Engineer: The target is UPF0102 protein Sden_0272 from Shewanella denitrificans, with this sequence: MTTGQEAEQLARTYLEKQGLEYVAHNVRYPFGELDLVMRHQDFWVFVEVKFRTNTQFGGALQAIRPKQIQRIRKAANHYLQLNKINAPCRFDVLAIDGLQINWLQGCF

The starting nanobody, numbered sequentially along its chain, is: QVQLVESGGGLVQAGGSLRLSCAASGFTFPIVAMAWYRQAPGKEREWVAAIFFFTNETKYADSVKGRFTISRDNAKNTVYLQMNSLKPEDTAVYYCYVLSLDQYWGQGTQVTVSA

Predicted structure:
Amino acid sequence: MTTGQEAEQLARTYLEKQGLEYVAHNVRYPFGELDLVMRHQDFWVFVEVKFRTNTQFGGALQAIRPKQIQRIRKAANHYLQLNKINAPCRFDVLAIDGLQINWLQGCF
Amino acid sequence: QVQLVESGGGLVQAGGSLRLSCAASGFTFPIVAMAWYRQAPGKEREWVAAIFFFTNETKYADSVKGRFTISRDNAKNTVYLQMNSLKPEDTAVYYCYVLSLDQYWGQGTQVTVSA
Repeated sequence: MTTGQEAEQLARTYLEKQGLEYVAHNVRYPFGELDLVMRHQDFWVFVEVKFRTNTQFGGALQAIRPKQIQRIRKAANHYLQLNKINAPCRFDVLAIDGLQINWLQGCF
Repeated sequence: QVQLVESGGGLVQAGGSLRLSCAASGFTFPIVAMAWYRQAPGKEREWVAAIFFFTNETKYADSVKGRFTISRDNAKNTVYLQMNSLKPEDTAVYYCYVLSLDQYWGQGTQVTVSA
């Protein structure tokens, strides 16, 4: 299992313990990809998972580039359309950042 | 049940060595990292060293680089802190820290370095 796969599995389990329902992972399109697709209440939650070993403060959000945000948004819109989902969605980041786990809800 | 068992602390003369151990058990999800922190009387707890299980990378605070080594037993969730060339300013309670789905702290083990 790769480091990215390990981080995504930990993120899924962490979020399930917070009450989110797992739907899918590693949804890939030519124009973007979705790490985790979850549900929380009425929301569809698209989670980007980041892993860094930097022991300084808060690098995970600084690593999310505008182009990556655009690709994630395109992938999520396509996912919602293909599955005929008419419900609100949000974009979260789950960062394993040094010696901490940070869950940033609705951060883009 | 999650358990952290620390050992290896004690009294040693300056220039000496000690090896701390932390055995982690009862985790049903993989450990992301294990680390050592220390707290001297009247001071805030400070980070000392870390090992990241996904990558096997190690990191050290500047004050201990070249003197301390963190390592792990690949067959189990046990990490070691080999402390060489100890100085009186290394005197502190050393705490094991585990990052998994949550943050877990050990009870601490006293290290005392006499002049």

Analyst: All structures and binding effects discussed here are predicted by computation, not measured.

Engineer: The first candidate has phenylalanine in place of the binder's Leu99, a CDR3 residue lying against the target's Leu99, Gln100 and Ile101. How does it compare?

Analyst: It ranks worse, so the starting design remains the reference, our running best. The ring keeps those partners and reaches target Ile96, but binder Ala35 loses target Leu99, and binder Leu101 loses target Leu10. The extra bulk probably displaces its neighbors.

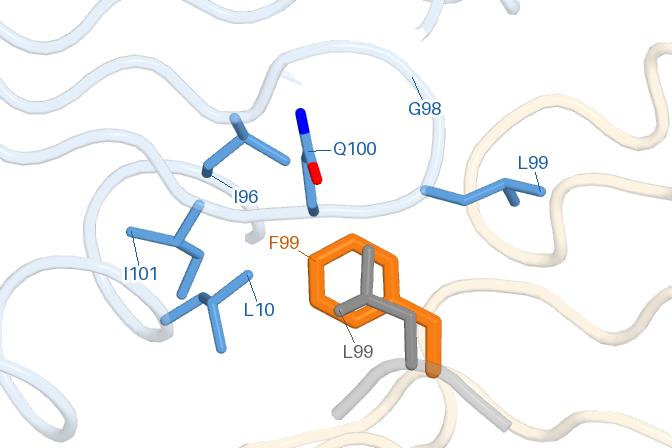
Phenylalanine in place of binder Leu99 near target Ile96, Leu99, Gln100 and Ile101, with the old side chain gray, the new one orange and target residues blue. These views use one predicted model apiece and draw its polar contacts as dashes; the text follows the consensus of the predictions, so the two can differ.

Engineer: In CDR2, Glu57 touches the target's Thr53 and hydrogen-bonds to it. What about leucine there?

Analyst: That is predicted to be strongly deleterious, with no reliable binding pose. Leucine's side chain cannot hydrogen-bond, which may explain the loss.

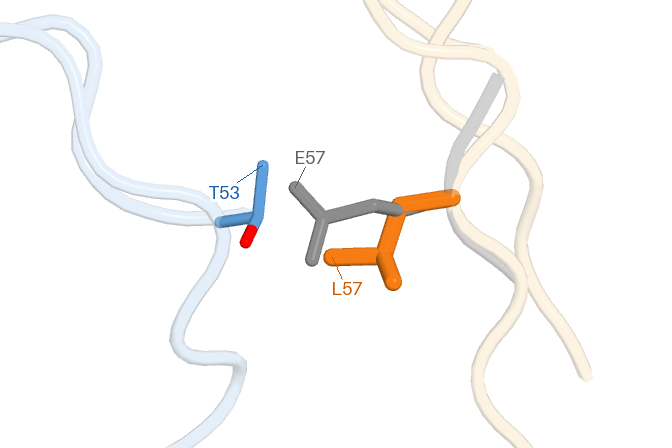
Leucine in place of binder Glu57, overlaid on the reference pose beside target Thr53.

Engineer: Next is asparagine in place of CDR2's Phe54, which rests on the target's Thr3, Glu6, Ala7 and Phe51.

Analyst: It ranks far lower, and the complex is no longer modelled with confidence. A small polar amide is probably a poor cover for the nonpolar surface around target Ala7 and Phe51.

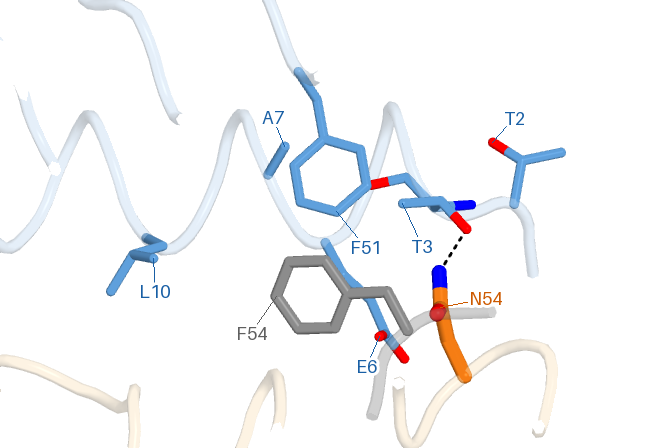
Asparagine in place of binder Phe54, with target Thr3, Glu6, Ala7 and Phe51.

Engineer: CDR3's Leu101 lies along a target helix, at Leu10, Thr13, Tyr14 and Lys17. How does histidine fare?

Analyst: It is far inferior by the score, and its placement is uncertain. This stretch of helix seems to prefer an aliphatic partner to a polar ring.

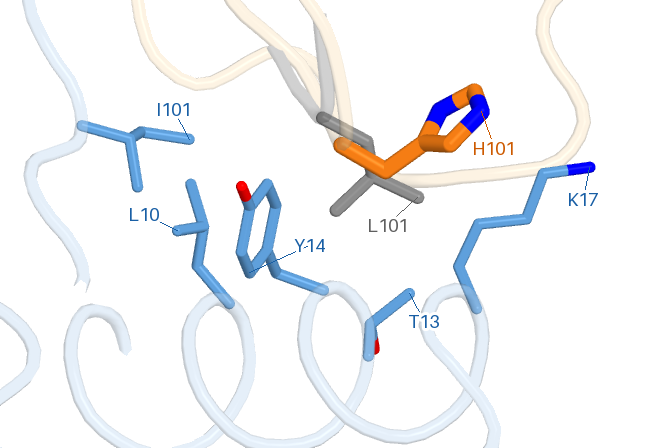
Histidine in place of binder Leu101, with target Leu10, Thr13, Tyr14 and Lys17.

Engineer: Now CDR3 takes arginine in place of Tyr97 and valine in place of Leu99. The tyrosine contacts target Leu99 and hydrogen-bonds to its backbone, while the leucine meets target Leu99, Gln100 and Ile101.

Analyst: The pair ranks much worse and yields no dependable pose. Arginine brings charge beside a hydrophobic residue, and valine has less reach than leucine. Either could be responsible.

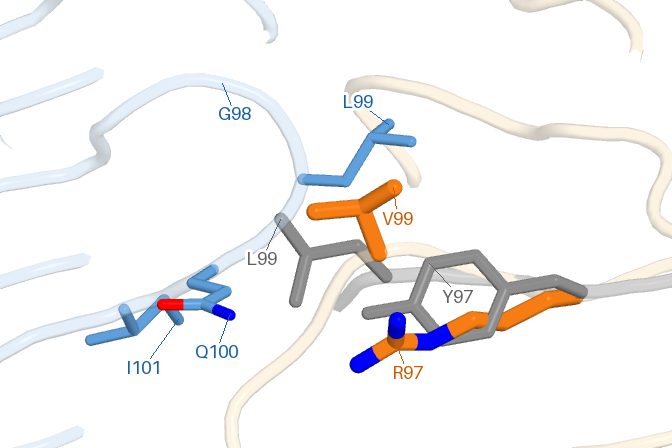
Arginine and valine in place of binder Tyr97 and Leu99, overlaid on the reference pose near target residues Gly98 to Ile101.

Engineer: What about threonine in place of CDR1's Ala33, with glycine in place of CDR3's Ser100? The alanine only grazes target Leu99, and the serine just brushes target Leu10 and Ile101.

Analyst: Together they are predicted to be highly deleterious, leaving the binding mode unresolved. Such faint contacts don't explain it, though threonine might crowd its surroundings or glycine might loosen the loop.

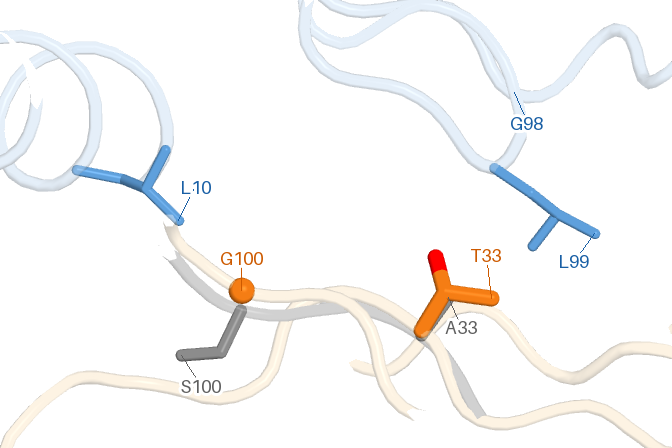
Threonine and glycine in place of binder Ala33 and Ser100, overlaid on the reference pose with target Leu10, Gly98 and Leu99.

Engineer: Back at the binder's Glu57, the hydrogen-bond partner of target Thr53, what does threonine do?

Analyst: It ranks far below the reference, without a trustworthy pose. Threonine can hydrogen-bond, but it is shorter and uncharged, so polarity alone appears insufficient.

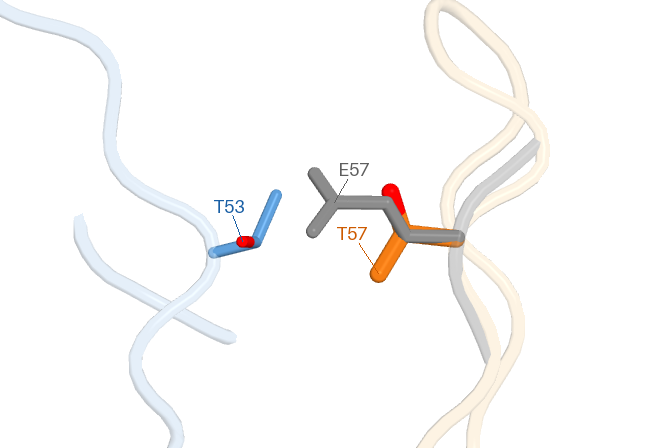
Threonine in place of binder Glu57, overlaid on the reference pose beside target Thr53.

Engineer: Another candidate has isoleucine in place of CDR2's Thr55, which touches target Thr3. It also has valine in place of binder Leu99, next to target Leu99, Gln100 and Ile101.

Analyst: This one is greatly inferior by the score, and no convincing complex emerges. Both candidates with Val99 fare badly, which casts suspicion on it, but neither tests it alone.

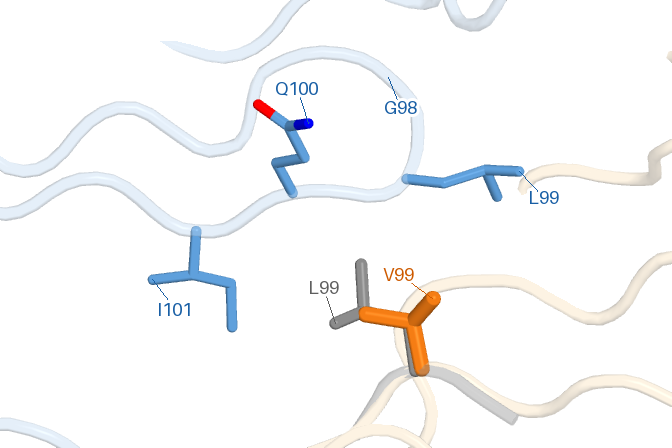
Valine in place of binder Leu99, with target Gly98, Leu99, Gln100 and Ile101.

Engineer: Suppose the binder has asparagine in place of Ala35 and threonine in place of Ser100. The alanine sits against target Leu99, and the serine lightly touches target Leu10 and Ile101.

Analyst: That ranks lower. Thr100 stays peripheral, while Asn35 hydrogen-bonds to the backbone of target Gly98, which binder Ala33 and Leu99 now also touch. However, binder positions 35, 50 and 52 all lose their packing with target Leu99, and binder Leu99 loses target Ile101. The new bond probably cannot repay that lost hydrophobic contact.

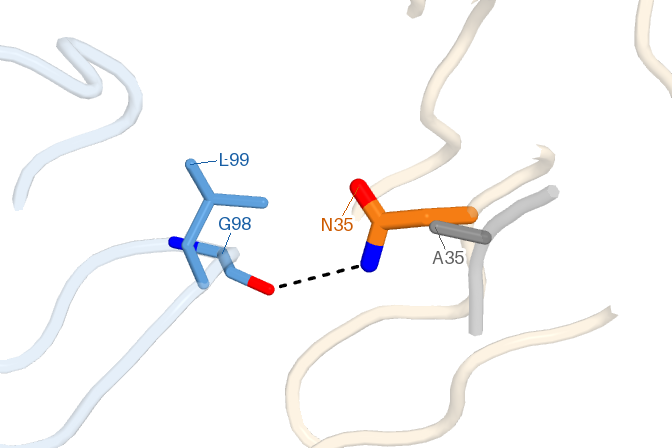
Asparagine in place of binder Ala35, with target Gly98 and Leu99.

Engineer: And arginine in place of the binder's Glu57, which hydrogen-bonds to target Thr53?

Analyst: The prediction is strongly deleterious, with no settled pose. Leucine, threonine and arginine all fall well short here, suggesting that glutamate's combination of reach and a hydrogen-bond-accepting carboxylate matters.

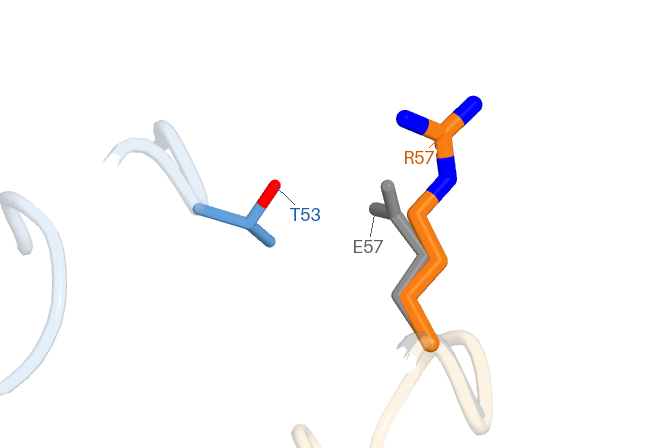
Arginine in place of binder Glu57, overlaid on the reference pose beside target Thr53.

Engineer: CDR3's Gln103 makes only glancing contact with target Gln100. What happens with lysine?

Analyst: It ranks better, and this candidate becomes the reference. Lys103 has the same marginal contact with target Gln100, so the contacts don't account for the gain.

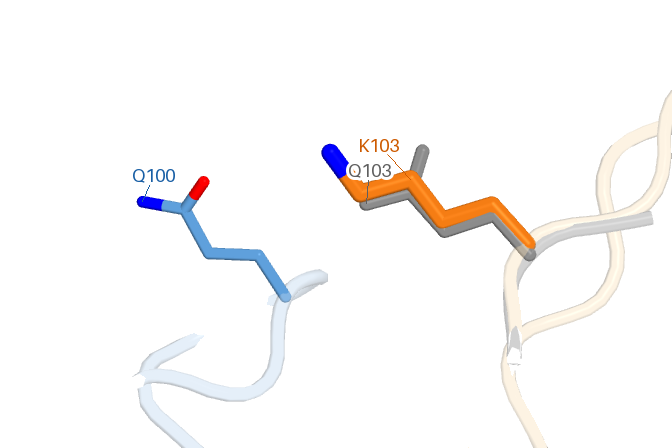
Lysine in place of binder Gln103, beside target Gln100.

Engineer: On that background, CDR2 takes leucine in place of Phe54 and valine in place of Thr55. Here the phenylalanine touches target Glu6, Ala7 and Phe51, and the threonine touches target Thr3.

Analyst: The pair is predicted to be beneficial, and both substitutions enter the reference. Leu54 keeps target Ala7 and Phe51, while Val55 touches target Thr3 and Phe51. Binder Phe29 gains target Leu10 and Tyr14, although binder Glu57 loses its packing with target Thr53 and binder Leu101 loses target Leu10. Nonpolar cover around target Phe51 may help, but neither substitution can be credited alone.

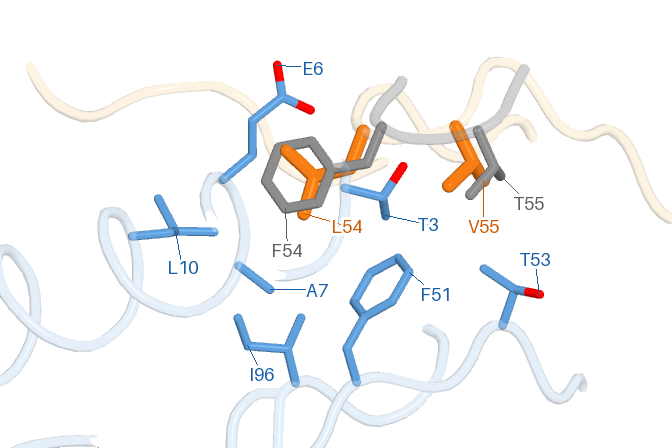
Leucine and valine in place of binder Phe54 and Thr55, with target Thr3, Glu6, Ala7 and Phe51.

Engineer: Next come proline in place of binder Leu99 and asparagine in place of Ser100. The leucine contacts target Leu99, Gln100 and Ile101, and the serine skims that last residue.

Analyst: They rank far worse, and the binder cannot be placed reliably. Proline removes leucine's reach and constrains the backbone, plausibly distorting CDR3, though asparagine may contribute.

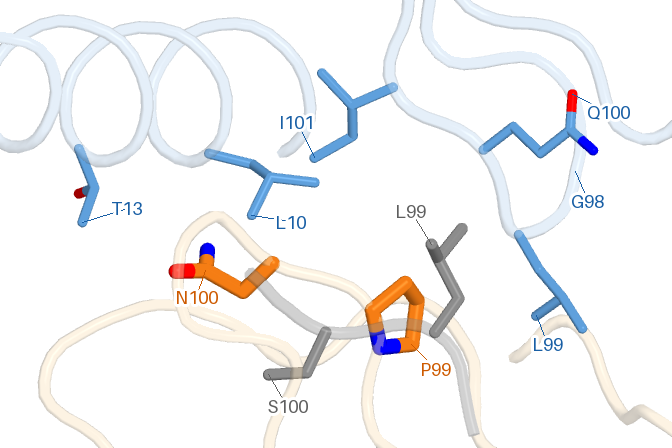
Proline and asparagine in place of binder Leu99 and Ser100, with target Leu10, Leu99, Gln100 and Ile101.

Engineer: In this reference, CDR1's Pro30 leans on target Leu10. How does glycine compare?

Analyst: It is much inferior by the score, with the pose left in doubt. Glycine gives up both the contact and proline's rigidity, so the loop may hold its shape less well.

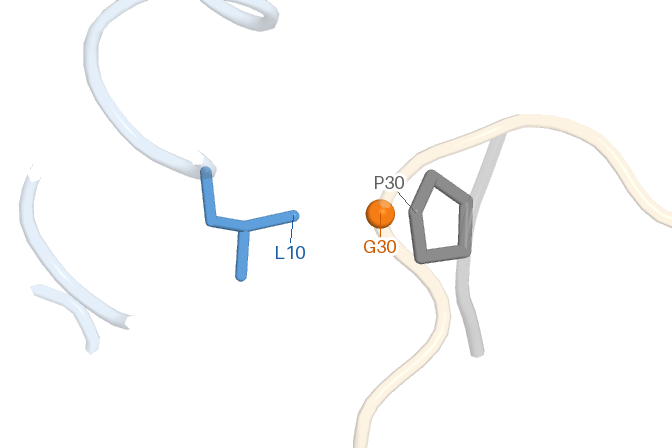
Glycine in place of binder Pro30, overlaid on the reference pose beside target Leu10.

Engineer: What about tryptophan in place of both Phe52 and Leu54 in CDR2? The phenylalanine meets target Thr53, Gly98 and Leu99, and the leucine meets target Ala7 and Phe51.

Analyst: This candidate ranks higher and is the new reference. Trp52 keeps the old partners, adds target Phe51 and hydrogen-bonds to the backbone of target Gly98. Trp54 spreads across target Thr3, Glu6, Ala7, Leu10, Phe51 and Ile96, hydrogen-bonding to Glu6. Elsewhere, binder Phe29 trades target Tyr14 for Gln9 and binder Leu101 gains target Thr13, while binder Pro30 and Val55 lose target Leu10 and Phe51, respectively. The indoles probably suit this site because each offers a broad nonpolar face and an NH donor.

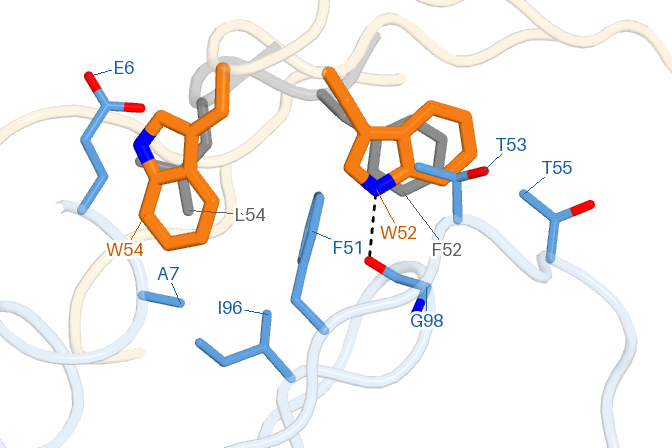
Tryptophans in place of binder Phe52 and Leu54, with target Glu6, Ala7, Phe51, Thr53, Ile96 and Gly98.

Engineer: Now take phenylalanine in place of both Trp52 and Trp54, whose rings share target Phe51 and hydrogen-bond to target Gly98 and Glu6.

Analyst: That is predicted to be strongly deleterious, so the tryptophans stay. Phe52 touches target Thr53, Thr55, Gly98 and Leu99 but misses Phe51, and Phe54 retains only target Glu6, Leu10 and Phe51. Both hydrogen bonds vanish, as does one from binder Lys59 to the backbone of target Thr53. Aromatic character alone seems not to match indole's size and donor, although the two positions remain untested separately.

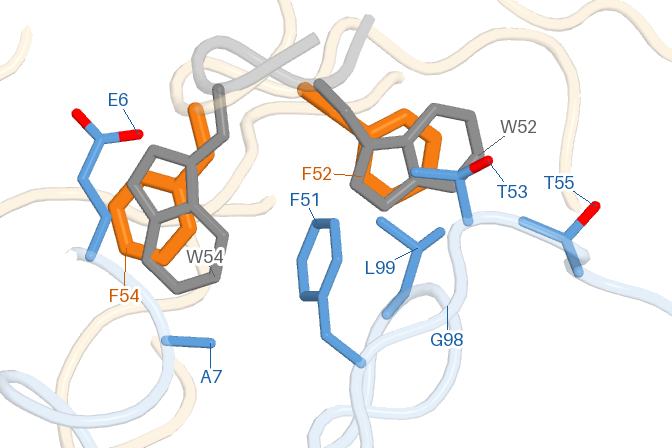
Phenylalanines in place of binder Trp52 and Trp54, with target Glu6, Phe51, Thr53, Thr55, Gly98 and Leu99.

Engineer: Consider glycine in place of CDR1's Phe29, with valine in place of CDR3's Leu101. The phenylalanine covers target Gln9, Leu10 and Thr13, and the leucine covers target Thr13, Tyr14 and Lys17.

Analyst: The combination is predicted to be roughly neutral, and the reference is unchanged. Gly29 makes no lasting contact, but Val101 keeps leucine's partners and adds target Leu10. Binder Val55 regains target Phe51, and binder Asp102 forms a salt bridge with target Lys17. These gains may offset the missing ring.

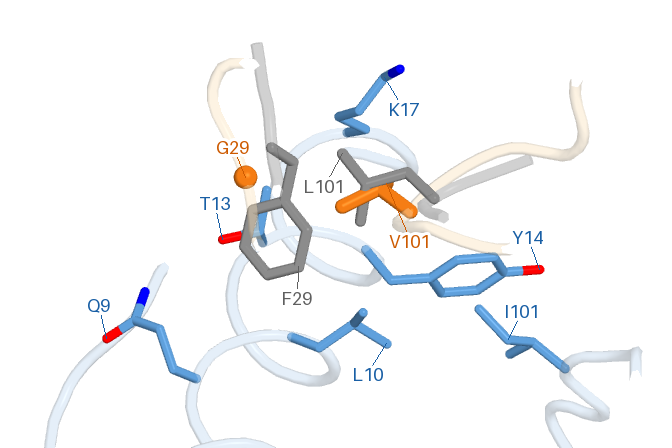
Glycine and valine in place of binder Phe29 and Leu101, with target Gln9, Leu10, Thr13, Tyr14 and Lys17.

Engineer: Which design is best overall?

Analyst: The one carrying Trp52, Trp54, Val55 and Lys103. It ranks far higher than the start, and its interface is predicted with confidence. Its sequence is: QVQLVESGGGLVQAGGSLRLSCAASGFTFPIVAMAWYRQAPGKEREWVAAIWFWVNETKYADSVKGRFTISRDNAKNTVYLQMNSLKPEDTAVYYCYVLSLDKYWGQGTQVTVSA

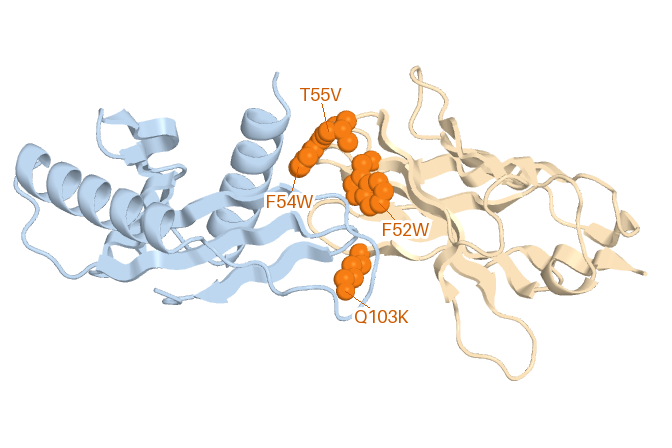
The final complex, with the target pale blue, the binder pale orange and the side chains that differ from the start as orange spheres.

Engineer: So what does this target want from a binder?

Analyst: The predictions favor a snug, largely nonpolar surround for target Leu99, supplied by binder Ala35, Tyr37, Ala50, Trp52, Tyr97 and Leu99, with Tyr97 also hydrogen-bonding to the target backbone. They favor paired tryptophans at binder positions 52 and 54, contacting target Phe51 and bonding to target Gly98 and Glu6, with Val55 alongside. Binder Glu57 and Lys59 provide polar contacts to target Thr53.

Along the target helix, they favor an aliphatic side chain at binder position 101, while the binder's Phe29 appears dispensable, at least alongside Val101. Lysine is preferred to glutamine at binder position 103, for unclear reasons.

On the binder, they argue against replacing Glu57 or Leu99, against asparagine at 54, histidine at 101 or glycine at 30, and against gaining a hydrogen bond at the expense of the packing around target Leu99.